# Design review of a nanobody against Arthrobacter alkylmercury lyase

The target is alkylmercury lyase from Arthrobacter.

Target sequence: MIELLIINDCPNSAPAKDLFLRALALEGLDPRSLAVKVIENDDDAAAADFHGSPSFVMDGQDLFPATGEPAVSCRVYATETGLAGLPELDVLRRAIRAA

Starting nanobody, numbered sequentially along the chain: EVQLVESGGGLVQPGGSLTLSCAASGFSIRDKYVAWYRQAPGKKRELVAGISSDGIADYMDSVKGRFTISRDNAKNSVYLQMNSLRAEDTAVYYCATYGFEGTPTYWTVKYLWGQGTLVTVSS

Modelled complex:
Amino acid sequence: MIELLIINDCPNSAPAKDLFLRALALEGLDPRSLAVKVIENDDDAAAADFHGSPSFVMDGQDLFPATGEPAVSCRVYATETGLAGLPELDVLRRAIRAA
Amino acid sequence: EVQLVESGGGLVQPGGSLTLSCAASGFSIRDKYVAWYRQAPGKKRELVAGISSDGIADYMDSVKGRFTISRDNAKNSVYLQMNSLRAEDTAVYYCATYGFEGTPTYWTVKYLWGQGTLVTVSS
């Protein structure tokens, strides 16, 4: 099960779809395995262990584990050049391989 | 009618070049990731190259430096320039794009495929 968890109001939710599709295709996985799910409230966030939009999930596990409580929020990722709304493509590809 | 149509395949000698074209009709590719796949006899269909709506190209290692993907949004088309062709490049080449299908809160990926164009690399 490969899921992208998003909030529609976060500016990086749309680019995250493209990023995940590219990473999956480059790793030889079938993009049809990807489902996109919108998190609408705190109960859904808790049920999904959601730590902000976007979250990249494989087999129920966030590829970028986070600390703290689940939240309906916009997320940042650490990159070599600072904080960003998305991970770098090669970092996401490595996370997919390690999963 | 929504479709992708490939053209430009043919027979070529090793070391030769071909340009494949993928023309979309019934929808715009402007906001779409478009990819080329290929399927050799007896093998699974595999990604060759893809290009994002912003023009960022992705290549499998087996074709890097030899193939170039490009897009022309005004012509609603994507191209694959294939240089230094080898026998192992022989395959049917398919153009594809991805859409999403579902409800406002849950989507899955849907492919749109072209019909394919045959590339044969042989002496």
């Amino acid at each position: 099960m490969i899921e992208l968890l998003i909030i529609n109001d976060c500016p990086n939710s749309a680019p995250a779809k493209d990023l995940f599709l590219r990473a999956l295709a480059l790793e030889g996985l079938d993009p049809r395995s990807l489902a996109v799910k919108v998190i609408e409230n705190d109960d859904d966030a808790a049920a999904a262990d959601f730590h902000g939009s976007p979250s990249f999930v494989m087999d129920g596990q966030d590829l970028f584990p986070a600390t703290g409580e689940p939240a309906v929020s916009c997320r940042v990722y650490a990159t070599e050049t600072g904080l960003a709304g998305l991970p770098e493509l090669d970092v996401l590809r490595r996370a997919i391989r390690a999963a | 009618e929504v479709q992708l149509v490939e053209s430009g395949g043919g027979l070529v000698q090793p070391g030769g070049s071909l340009t494949l074209s993928c023309a979309a009709s019934g929808f715009s590719i402007r906001d779409k990731y478009v990819a080329w796949y290929r399927q050799a006899p007896g093998k699974k269909r595999e990604l060759v190259a893809g290009i994002s709506s912003d023009g960022i190209a992705d290549y499998m290692d087996s074709v890097k430096g030899r193939f170039t993907i490009s897009r022309d949004n005004a012509k609603n088309s994507v191209y694959l320039q294939m240089n230094s062709l080898r026998a192992e490049d022989t395959a049917v080449y398919y153009c594809a794009t991805y859409g999403f299908e579902g409800t406002p809160t849950y989507w899955t990926v849907k492919y749109l495929w072209g019909q394919g164009t045959l590339v044969t690399v042989s002496s």

All structures and binding effects here are computed predictions, not measurements.

1. The predicted effect of D58N + T105P on affinity is detrimental. In the starting binder, D58 in CDR2 forms a salt bridge with target R22 and rests against target L26. T105 in CDR3 touches target V38 and E40, with a backbone hydrogen bond to V38. Asparagine removes the charge and proline removes the backbone NH, so either could be responsible, but the mutant cannot be placed reliably on the target. The starting design remains the current lead.

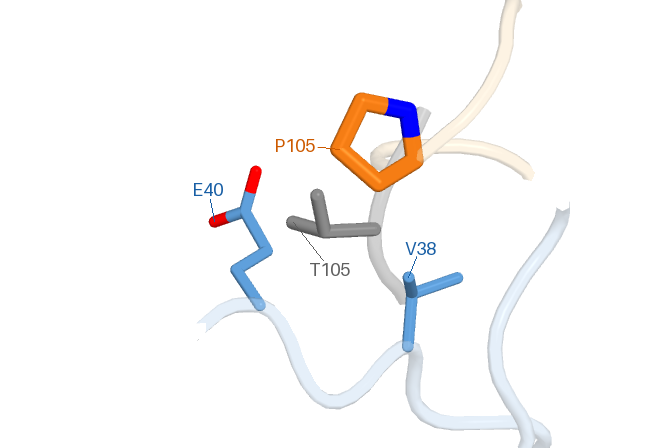
T105P, overlaid on the earlier pose near target V38 and E40, with the old side chain gray, the new one orange and target residues blue. Each close-up shows one of several predicted models, with close polar atoms joined by dashes; the text counts only contacts that most of the models share.

2. In the modelled complex, D58L is an affinity-reducing change. Leucine could in principle suit target L26, but it cannot replace the salt bridge to target R22. No dependable binding mode emerges, and the mutation is dropped.

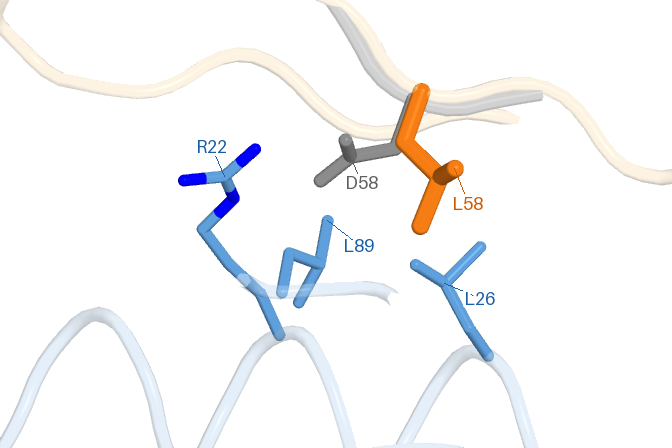
D58L, overlaid on the earlier pose near target R22, L26 and L89.

3. Our model estimates that Y33R diminishes binding. The CDR1 tyrosine lies against target R22, so arginine here would bring two positive charges together. Repulsion is plausible, though the mutant's placement is too uncertain to show it. The binder keeps Y33.

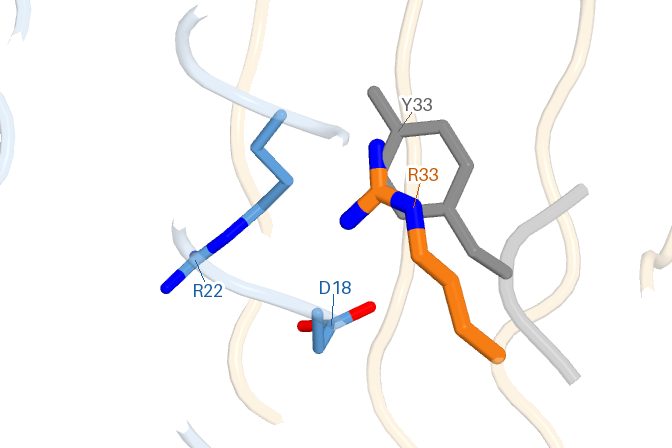
Y33R with target D18 and R22.

4. D58M likely disfavors complex formation. Methionine is flexible but offers target R22 no countercharge, and the complex is again poorly defined. Every mutant so far that removes this aspartate fares worse, suggesting that its charge matters more than extra hydrophobic surface. D58 stays.

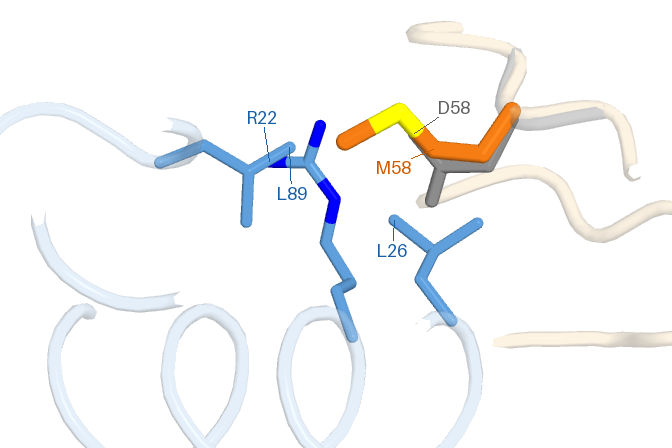
D58M, overlaid on the earlier pose near target R22, L26 and L89.

5. No effect on affinity is expected from T105V. Valine has nearly the shape of threonine and preserves both the backbone hydrogen bond to target V38 and the contacts with target V38 and E40. The hydroxyl appears dispensable, but with nothing gained the current lead keeps T105.

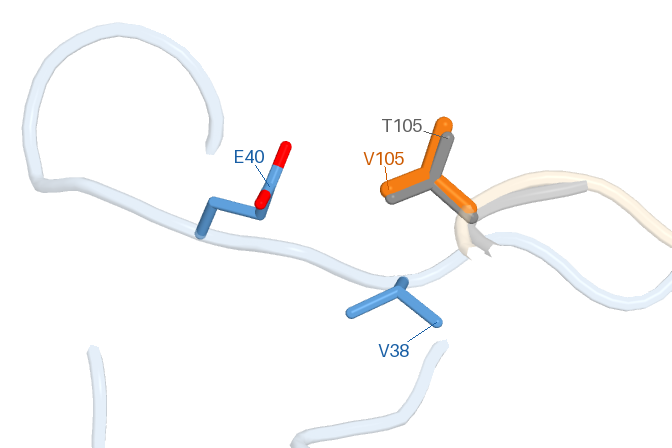
T105V with target V38 and E40.

6. Y106W is predicted to be an affinity-reducing change. This CDR3 tyrosine lies over A35 and K37 on a target strand. The larger indole may fit poorly there, although there is no trustworthy model of the mutant complex to confirm it. Y106 is retained.

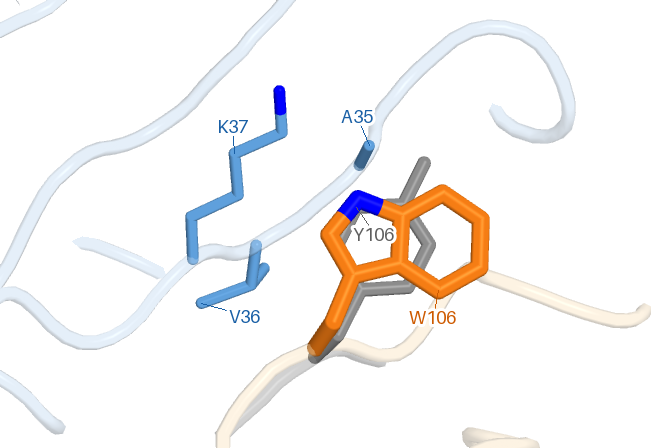
Y106W with target A35, V36 and K37.

7. By our model's estimate, Y98F boosts binding. The CDR3 tyrosine touches target P31, while phenylalanine reaches target L21 as well. Removing the hydroxyl may let the ring settle more closely against these nonpolar helical residues. This mutant becomes the current lead.

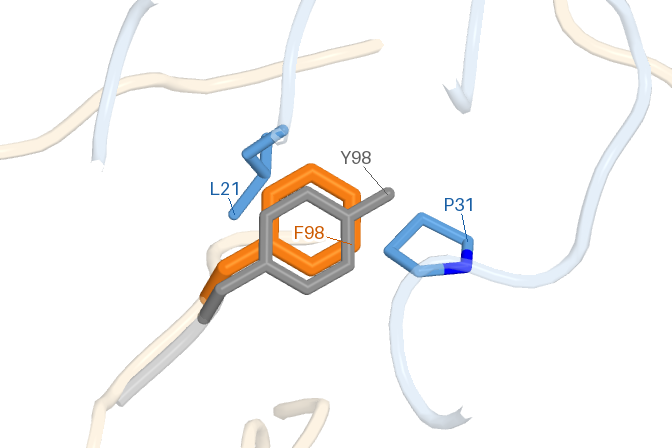
Y98F with target L21 and P31.

8. V109W is expected to strongly disfavor complex formation. In the current lead, this CDR3 valine nestles among target L21, P31, R32 and L34. Tryptophan is probably much too large for that space, and no convincing bound arrangement is found. The mutation is discarded.

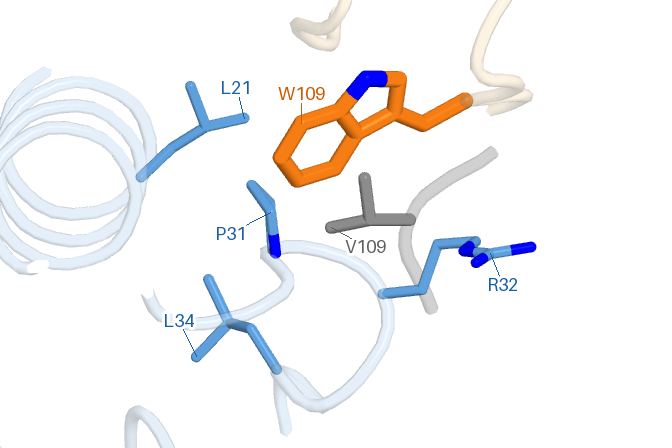
V109W, overlaid on the earlier pose near target L21, P31, R32 and L34.

9. The computed effect of W107F on affinity is beneficial. The CDR3 tryptophan contacts target I6, V36 and V38. Phenylalanine gives up I6 and V38, picks up target K17, and keeps both the packing and the backbone hydrogen bond with V36. A smaller ring may sit more comfortably beside the paired backbones. W107F joins Y98F in the current lead.

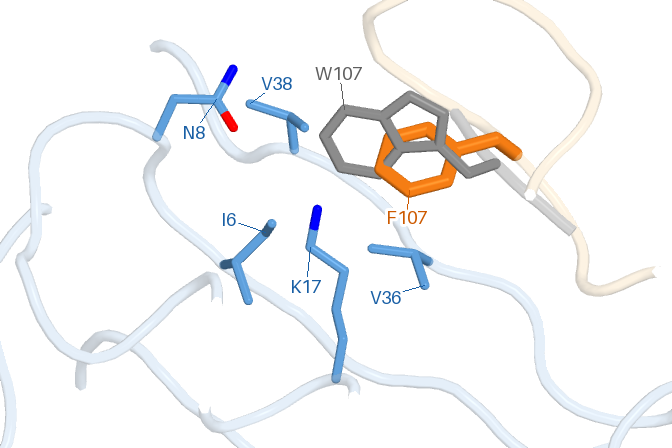
W107F with target I6, N8, K17, V36 and V38.

10. In the modelled complex, F98W is an affinity-neutral change. Tryptophan covers target L21 and P31 as phenylalanine does, and binder F100 gains a contact with L21. The site seems to accept a larger ring without rewarding it, so F98 stays.

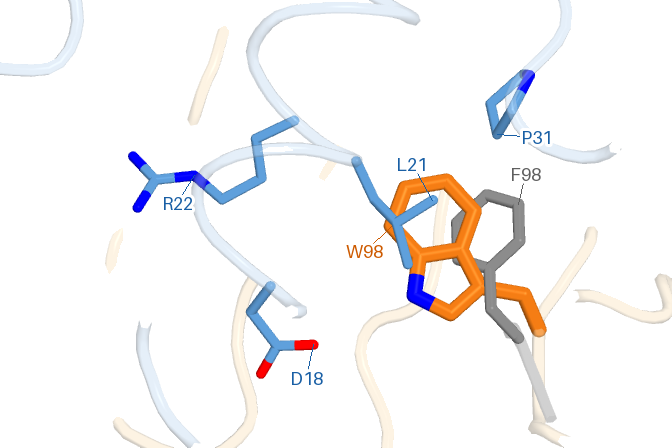
F98W with target D18, L21, R22 and P31.

11. Our model estimates that K32N + V109P weakens binding. Binder position 32, in CDR1, makes no lasting target contact with either side chain. Proline at 109 holds on to target L21 and L34 but loses P31 and R32. Elsewhere, binder M60 loses target L26 and binder F100 loses target V36. The contacts point toward proline, which may reshape the loop, but neither mutation is tested alone. Neither is carried forward.

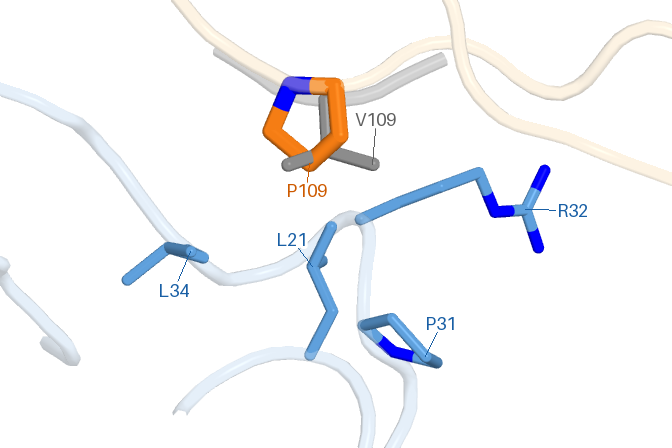
V109P with target L21, P31, R32 and L34.

12. F107Q + Y111S likely favors complex formation, by a large predicted margin. Glutamine replaces the ring's packing against target K17 and V36 with a hydrogen bond to K17, while keeping the backbone bond to V36. At CDR3 position 111, tyrosine touches target P31 and R32, and serine touches only R32. Binder Y33 gains target L21, and binder F100 gains target L21 and L34, while binder T105 and T108 lose target E40 and A35, respectively. Shedding two rings may let the binder seat better around L21, but the gain cannot be assigned to either mutation. Both enter the current lead.

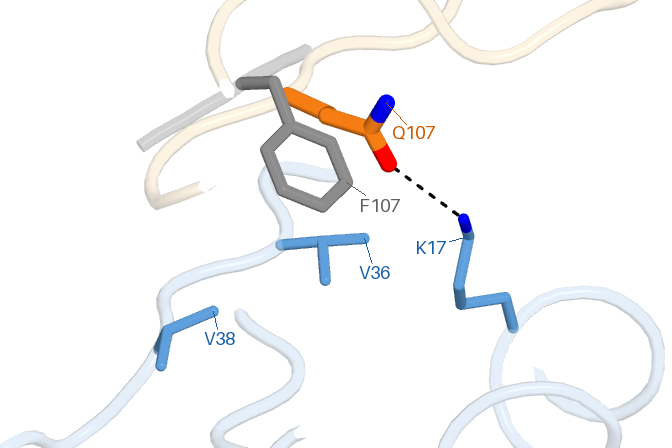
F107Q with target K17, V36 and V38.

13. Little or no effect on affinity is expected from F98Y + Q107L. Tyrosine now reaches both target L21 and P31, so its earlier disadvantage may depend on the surrounding loop. Leucine loses the hydrogen bond to target K17 but leans on target V36 and keeps the backbone bond. The mutations could each be neutral or could offset one another. The current lead is unchanged.

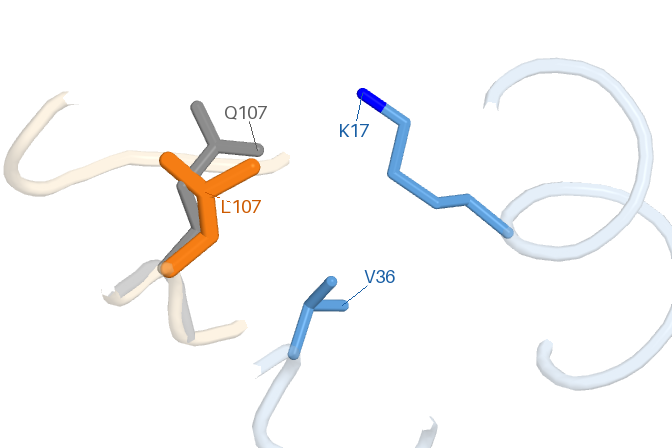
Q107L with target K17 and V36.

14. F98W, now alongside binder Q107 and S111, is again predicted to be affinity-neutral. The indole keeps target L21 and P31 and extends to target R32, but the extra contact brings no evident benefit. F98 is retained.

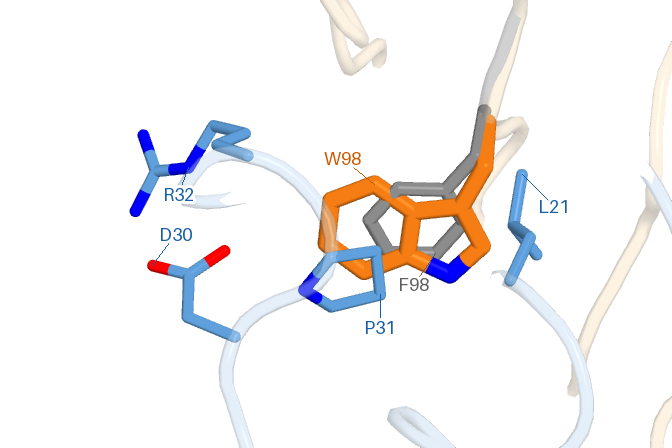
F98W with target L21, D30, P31 and R32.

15. Our model estimates that I56S + S111D leaves binding about the same. Position 56 in CDR2 only grazes target R22 as either residue. Aspartate at 111 stays against target R32 and adds a salt bridge to it. The contacts do not explain why this yields no net gain, though the cost of stripping water from charged groups can cancel their attraction. The pair is not adopted.

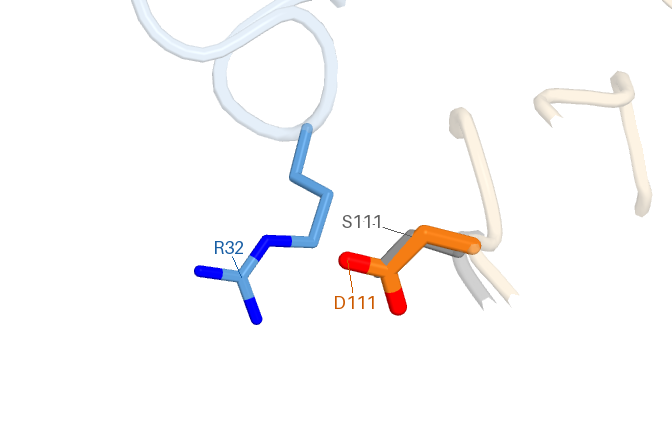
S111D with target R32.

16. Q107I likely leaves complex formation unaffected. Isoleucine trades the hydrogen bond to target K17 for nonpolar contact with target V36, and the backbone bond persists. This single mutation suggests that the K17 bond is replaceable, so it is unlikely to be the whole reason for the gain in mutant 12. Q107 stays.

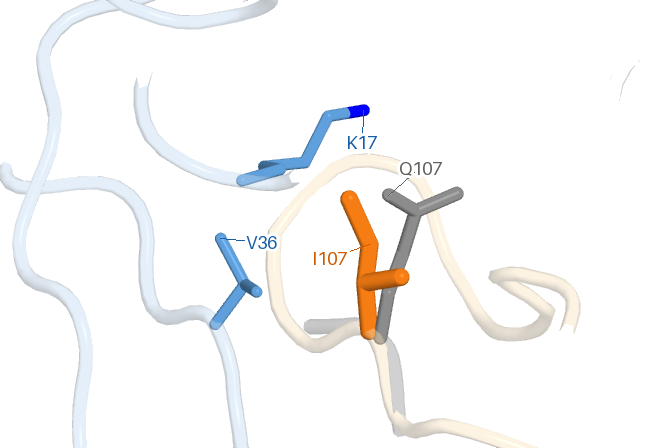
Q107I with target K17 and V36.

17. No appreciable effect on affinity is expected from S52Q. The CDR2 serine only brushes target R22, whereas glutamine hydrogen-bonds to it and touches target D18. Binder T108 also regains target A35. Fixing a longer, flexible side chain in place may cost as much as these contacts return. The mutation is not kept.

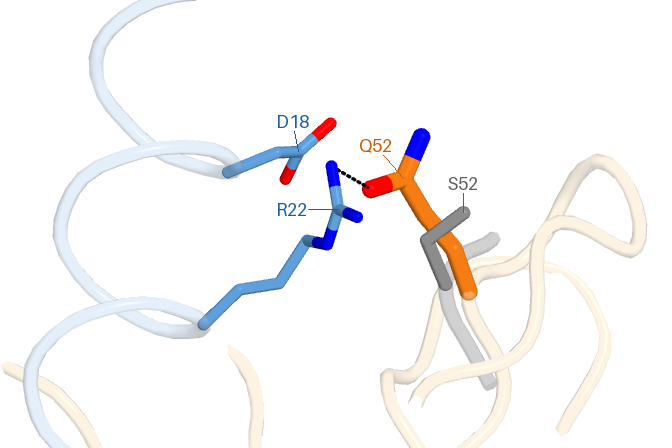
S52Q with target D18 and R22.

The best design overall is mutant 12, which differs from the start by Y98F + W107Q + Y111S. It is predicted to bind far better than the starting nanobody, and its interface is modelled with confidence.

Final sequence: EVQLVESGGGLVQPGGSLTLSCAASGFSIRDKYVAWYRQAPGKKRELVAGISSDGIADYMDSVKGRFTISRDNAKNSVYLQMNSLRAEDTAVYYCATFGFEGTPTYQTVKSLWGQGTLVTVSS

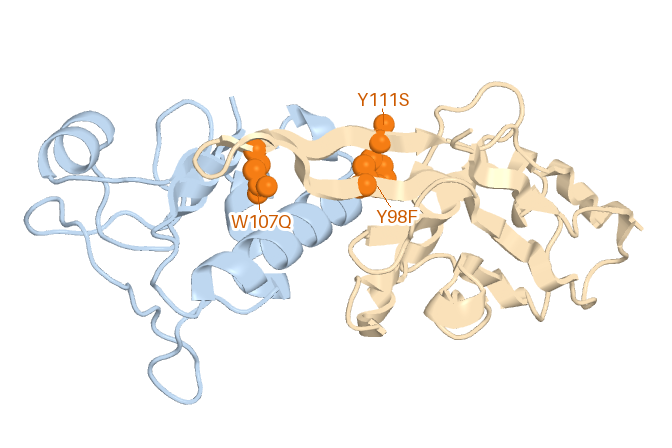
The whole final complex, with the target pale blue, the binder pale orange and the side chains that differ from the start as orange spheres.

Against this target, the predictions favor a binder that covers the nonpolar surface around target L21 and pairs its CDR3 backbone with target V36 and V38, through binder positions 107 and 105. The binder's Y33, F98, F100 and V109 surround L21. Its Y106 lies over target A35 and K37, and its framework residues L47 and M60 meet target L26. F100, L47 and M60 are never varied, so their importance rests on modelled contacts alone.

The favored side chains are aspartate at binder position 58 and tyrosine at 33, both facing target R22, with tyrosine at 106 and a compact valine at 109. Position 98 does about equally well with phenylalanine or tryptophan, and 105 with threonine or valine. A medium-sized, nonaromatic residue at 107, such as glutamine or isoleucine, is favored in combination with a small one at 111.

The predictions argue against removing the charge at 58, placing arginine at 33, or putting tryptophan at 106, 107 and especially 109. Proline at 105 or 109 is suspect, though each appears only in a double mutant. Mutants that add polar contacts from 52 or 111 show no predicted gain, so a new hydrogen bond or salt bridge is not in itself a reason to keep a mutation.